User: The target is a Band 7 domain-containing protein from Spermatophyta, possibly just one domain of it.

Target sequence: MGNLFCCVQVGQSTVAIKERFGRFEDVLEPGCHCLPCFLGSQLAGHLSLRLQQLDVRCETKTKDNVFVNVVASIQYRALADKASDAFYKLTDTRKQIQSYVFDVIRASVPKLNLDDVFEQKTEIAKAVEEELEKAMSAYGYEIAQTLIVDIEPDVHVKRAMNEINAGKISSRNE

Starting minibinder: GHHRDYAGEQATRFLEELVRYIEEHPDEEFSIEYIDNLISIVKRFMRRYGGKHQRRLQRILERLRRVRNQ

Reply: All structures and effects on binding here are computed predictions, not measurements.

User: With the starting design as the reference, what does Ile32→Leu do?

Reply: Predicted binding stays about the same, so the reference stands. Neither isoleucine nor leucine at this spot in the binder's second helix keeps steady contact with the target.

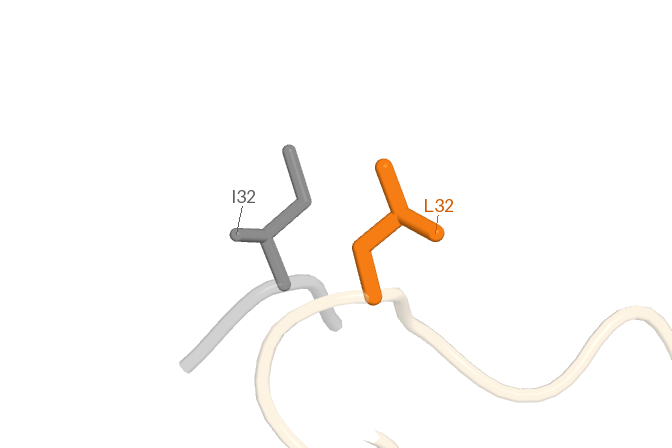
Ile32→Leu, with the old side chain gray and the new one orange; target residues, blue in the close-ups, are too distant to appear here. In every panel, a dashed line is a polar contact in that particular model; the text goes by what most predictions agree on, which may be fewer bonds.

User: What about Ile41→Lys, further along that helix?

Reply: The mutant is predicted to bind far worse. Ile41 rests against the target's Asp64, which might look like a partner for lysine, but the mutant has no reliable placement on the target. A long, charged side chain may be hard to accommodate here.

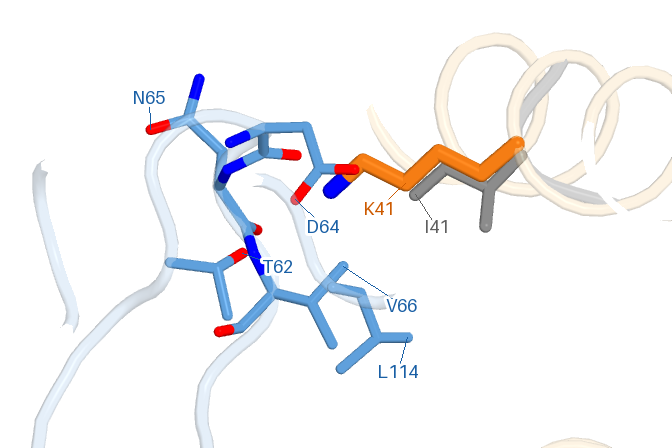
Ile41→Lys laid onto the reference pose, with target Asp64, Val66 and Leu114.

User: And Glu17→Val, in the first helix?

Reply: The modelled interaction gets weaker. Glu17 lies against the target's Pro153, whereas the mutant docks differently, with Val17 meeting the target's Leu114, Asp115 and Phe118. An added hydrophobic side chain may encourage a competing, poorer arrangement.

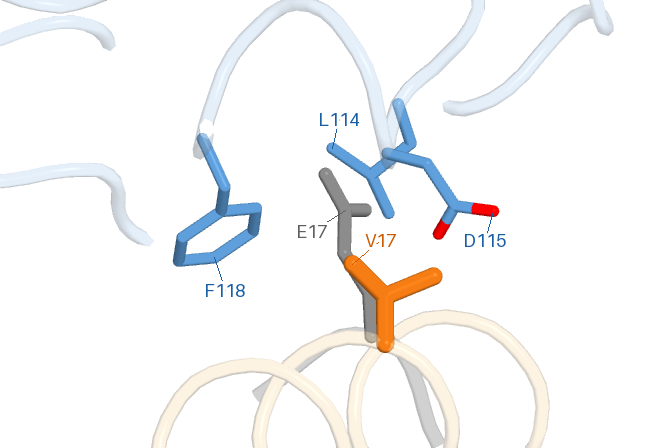
Glu17→Val with the old binder laid onto the new pose, beside target Leu114, Asp115 and Phe118.

User: How does Asn37→Asp fare?

Reply: It brings a large predicted loss. Asn37, in the second helix, hydrogen-bonds to the backbone of the target's Asp64, and the mutant finds no dependable pose. Aspartate has a similar shape, but lacks the amide's hydrogen-bond donor and puts negative charge beside an acidic residue; either could be responsible.

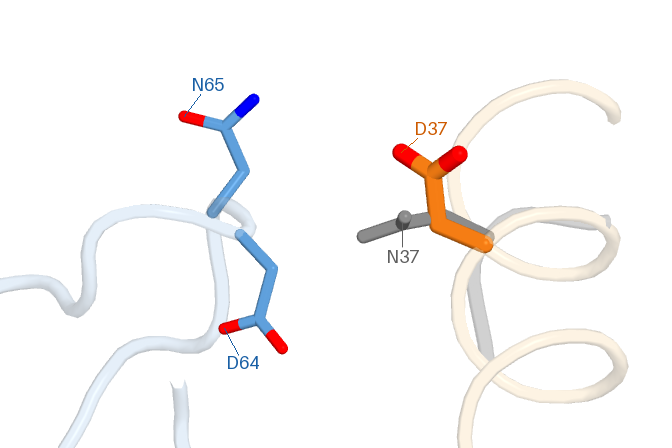
Asn37→Asp laid onto the reference pose, with target Asp64 and Asn65.

User: What happens with Ile41→Glu?

Reply: The modelled interaction gets much weaker, and again no convincing pose emerges. Glutamate might be repelled by the target's Asp64, but that cannot explain the lysine result. More likely, this position, close to the target's hydrophobic Val66 and Leu114, tolerates charge of either sign poorly.

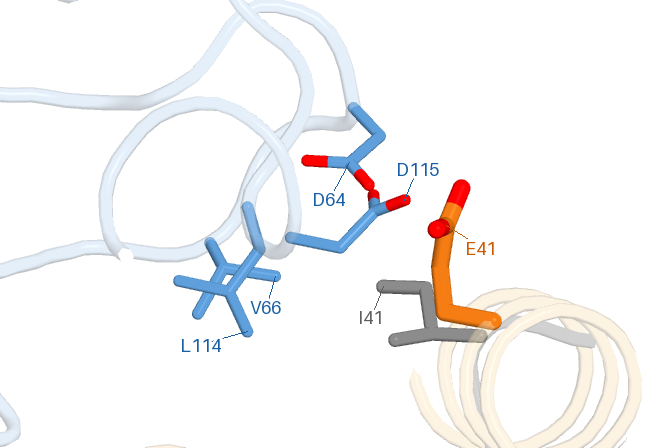
Ile41→Glu laid onto the reference pose, with target Asp64, Val66, Leu114 and Asp115.

User: What does Phe45→Arg do, one helical turn on?

Reply: This mutant is predicted to bind far better and becomes the reference. Phe45 lies against the target's Leu114 and Asp115; arginine keeps the Asp115 contact and adds a salt bridge, which probably suits that carboxylate better than a nonpolar ring does.

Other contacts rearrange too. The binder's Leu15 now reaches the target's Leu114 and its Tyr34 reaches Val66, while its Glu17 comes near the like-charged Glu152. Binder Arg44 gives up its salt bridge to Asp115, Arg48 no longer packs against that residue, and Phe30 leaves the target's Val157.

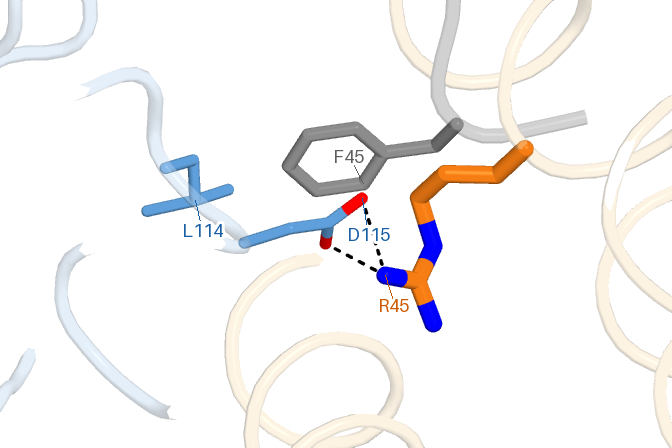
Phe45→Arg, with target Leu114 and Asp115.

User: With Arg45 in place, how about Tyr34→Thr?

Reply: That is a predicted loss. From the second helix, Tyr34 leans on the target's Val66 and Phe67 and hydrogen-bonds to the Phe67 backbone. Threonine also has a hydroxyl but makes no lasting contact, presumably because it is too short.

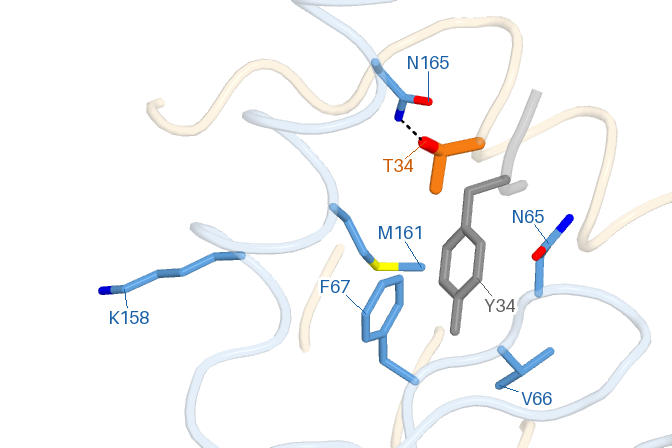
Tyr34→Thr, with target Val66, Phe67 and Met161 among the surrounding residues.

User: And Leu15→Phe?

Reply: The modelled interaction hardly changes, so leucine stays. Both side chains reach from the first helix to the target's Leu114, suggesting that either hydrophobe serves. The binder's Glu17 is no longer close to the target's Glu152, with no evident benefit.

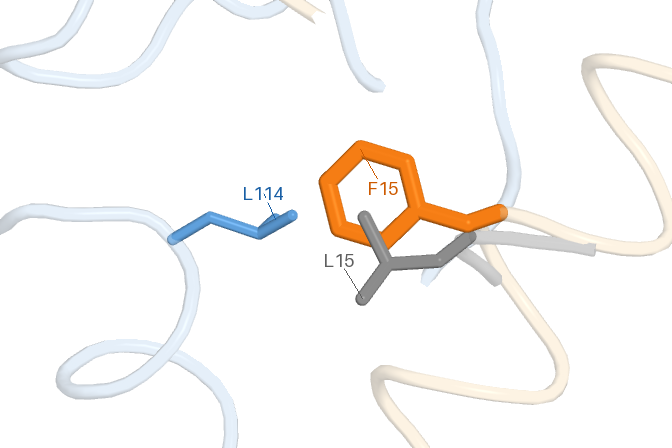
Leu15→Phe, with target Leu114.

User: What comes of Ala11→Ile, in the same helix?

Reply: There is no clear predicted gain or loss, and the reference is unchanged. Ala11 touches the target's Phe118, and isoleucine extends to Asp115 as well. The Glu17 repulsion eases, but binder Leu15 loses target Leu114 and binder Arg48 loses its salt bridge to Asp115, so the effects may cancel.

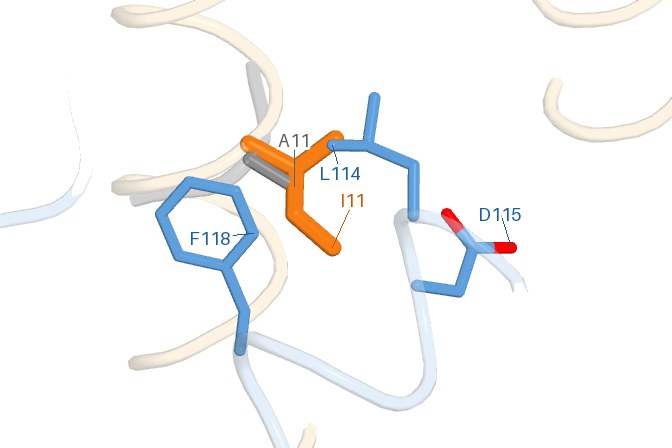
Ala11→Ile, with target Leu114, Asp115 and Phe118.

User: How does Leu18→Lys turn out?

Reply: It is predicted to bind much worse. Leu18, in the first helix, sits against the target's Pro153. Lysine keeps that contact and hydrogen-bonds to the target's Asp154 backbone, but the pose shifts: binder Tyr21 bonds to the Val155 backbone while binder Tyr34 comes off Val66. The new hydrogen bonds apparently cannot repay the cost of placing a charge on this nonpolar surface.

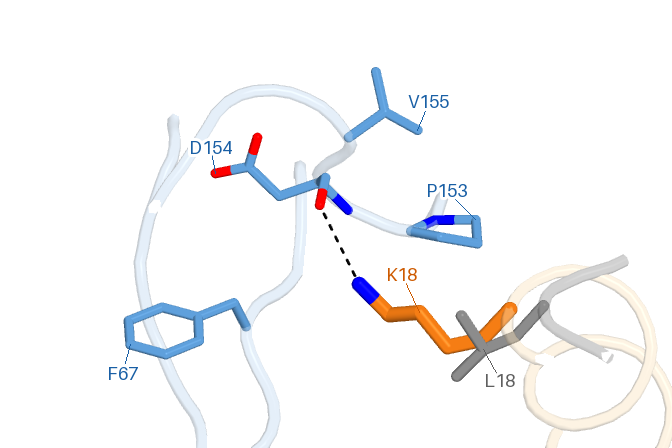
Leu18→Lys, with target Phe67, Pro153, Asp154 and Val155.

User: What about Phe14→Ile?

Reply: The modelled interaction weakens. Phe14 projects from the first helix into a largely hydrophobic patch formed by the target's Val66, Val68, Leu114, Phe118, Ile151, Glu152 and Pro153. Isoleucine loses Val66, Val68 and Ile151, and the binder shifts, gaining contacts through Tyr6 and Ala11 but loosening Arg45's packing on target Asp115. The patch seems to need the ring's reach as well as its hydrophobicity.

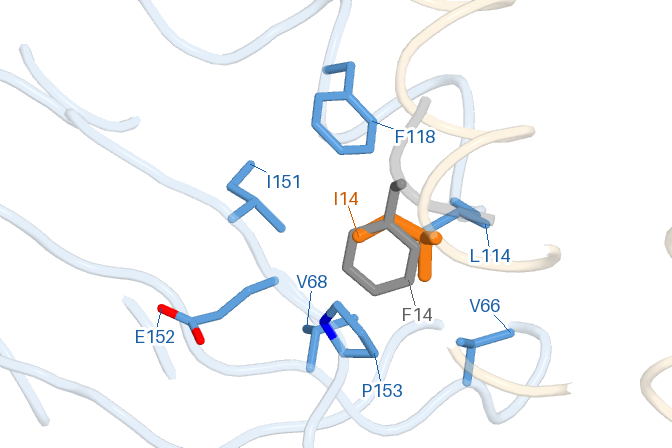
Phe14→Ile, with target residues including Val66, Val68, Phe118 and Ile151.

User: And Tyr34→Phe?

Reply: This mutant is predicted to bind worse. Without the hydroxyl, the hydrogen bond to the target's Phe67 backbone disappears, and the ring trades Val66 and Phe67 for the target's Met161. Taken with threonine, this suggests that the position needs both a long ring and the hydroxyl at its tip.

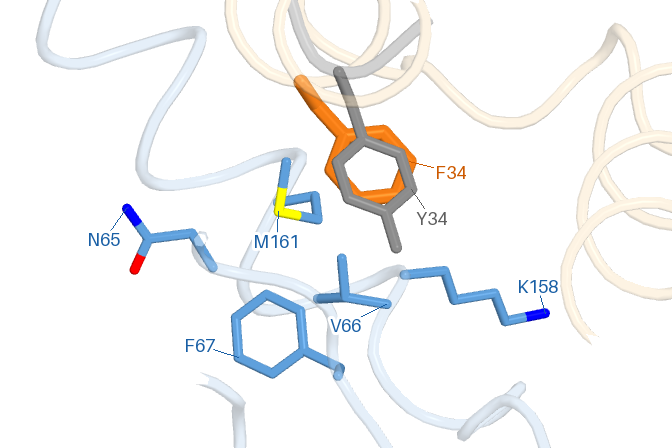
Tyr34→Phe, with target Val66, Phe67 and Met161 among the surrounding residues.

User: What does Ser31→Thr do?

Reply: Predicted binding is essentially level, so serine remains. This binder loop residue only grazes the target's Asn162, and threonine has no consistent partner. Binder Tyr34 also loses touch with target Val66, so that contact alone seems dispensable.

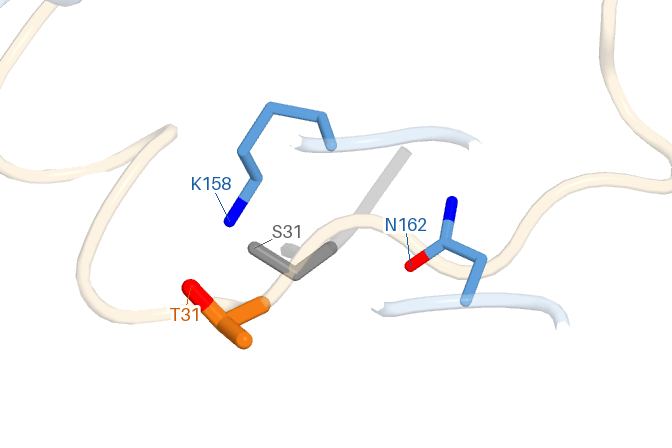
Ser31→Thr, with target Lys158 and Asn162.

User: How about Ile41→Val?

Reply: The modelled interaction gets stronger, and this mutant becomes the reference. Valine still rests on the target's Asp64, but the pose shifts: binder Phe30 regains target Val157, and binder Tyr49 hydrogen-bonds to Asp115. Being one carbon smaller may let the helix settle better, and a preference for a compact, uncharged side chain would also fit the lysine and glutamate results.

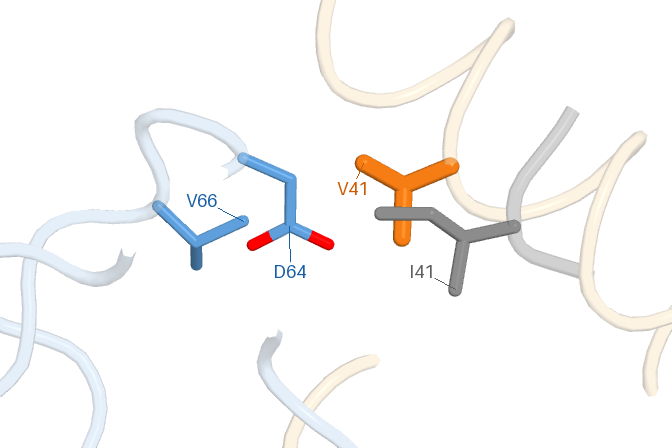
Ile41→Val, with target Asp64 and Val66.

User: On that reference, what does Phe30→Tyr do?

Reply: The mutant is predicted to bind about as well and is not kept. Phe30, in the loop between the helices, touches the target's Val157; tyrosine instead hydrogen-bonds to the target's Val155 backbone, while binder Tyr49 loses its bond to Asp115. The exchange appears roughly even.

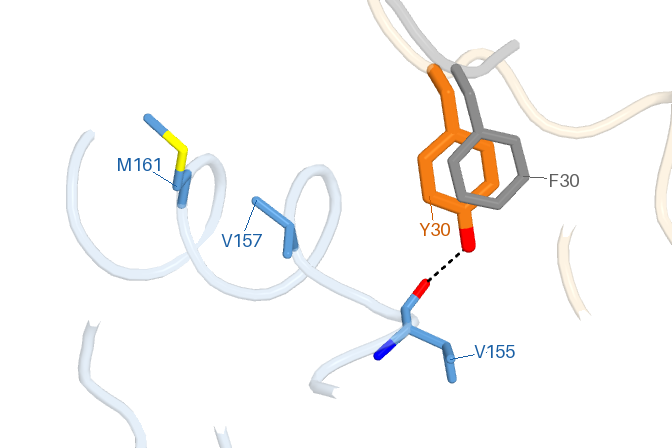
Phe30→Tyr, with target Val155, Val157 and Met161.

User: And Ser40→Arg?

Reply: The modelled interaction is much the same, so the reference holds. Neither residue at this second-helix position engages the target steadily, although binder Phe30 slips off target Val157. Unlike Arg45, this arginine finds no acidic partner, which may be why it adds nothing.

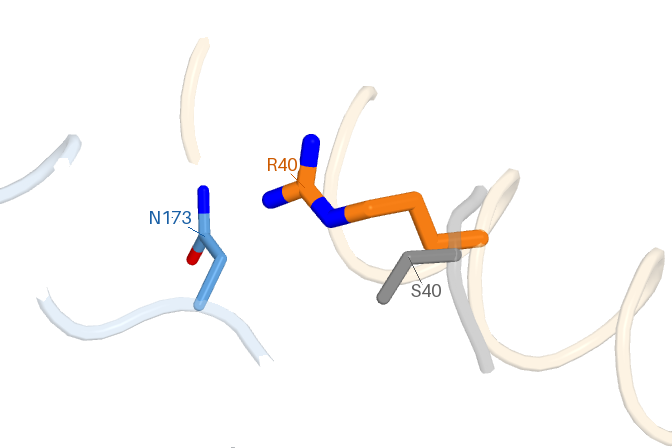
Ser40→Arg, with target Asn173.

User: What happens with Gln10→Leu?

Reply: It makes no real difference to predicted binding, and glutamine stays. Both side chains lie against the target's Phe118 from the first helix, so extra hydrophobicity seems unnecessary there.

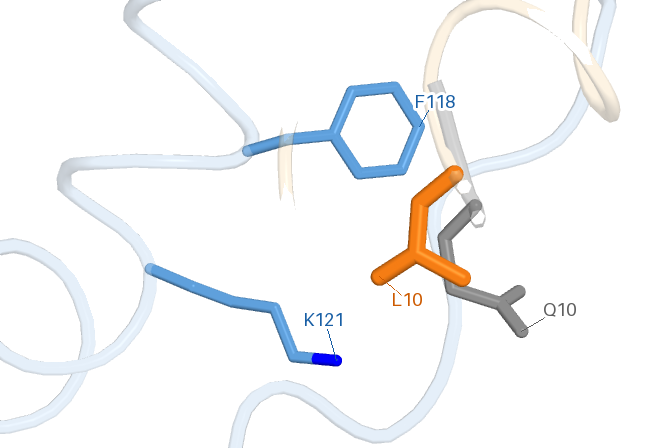
Gln10→Leu, with target Phe118 and Lys121.

User: Which design comes out best overall?

Reply: The one carrying Phe45→Arg and Ile41→Val. It is predicted to bind far better than the starting design, with a confidently modelled interface.

Its sequence: GHHRDYAGEQATRFLEELVRYIEEHPDEEFSIEYIDNLISVVKRRMRRYGGKHQRRLQRILERLRRVRNQ

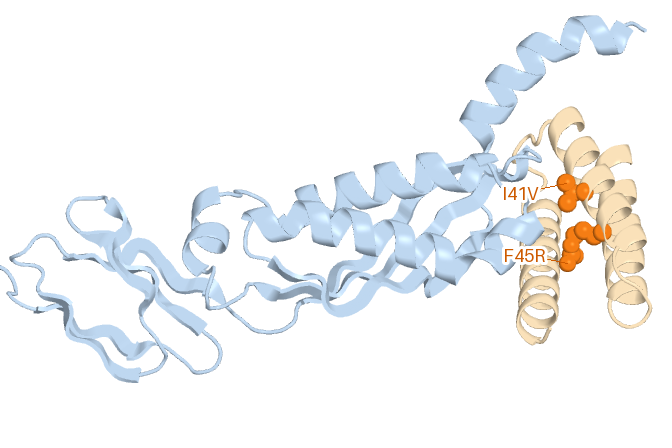
The final complex, with the target pale blue, the binder pale orange and the side chains that differ from the start as orange spheres.

User: So what does this target want from a binder?

Reply: The predictions favor a first helix that covers the target's hydrophobic patch, with a large aromatic ring at binder position 14 and leucine at 18 against target Pro153. On the second helix, they favor tyrosine at 34 for the target's Phe67 backbone, asparagine at 37 for the backbone of Asp64 and Asn65, and a compact valine at 41. Arginine at 45 pairs with the target's Asp115, flanked by binder Arg44 bridging to Asp64 and Arg48 to Asp115.

They disfavor charge of either sign at binder position 41, aspartate at 37, lysine at 18, valine at 17, a smaller side chain at 14, and losing either the ring or the hydroxyl at 34. Positions 10, 11, 15, 30, 31, 32 and 40 tolerate the mutations tried, without a predicted gain.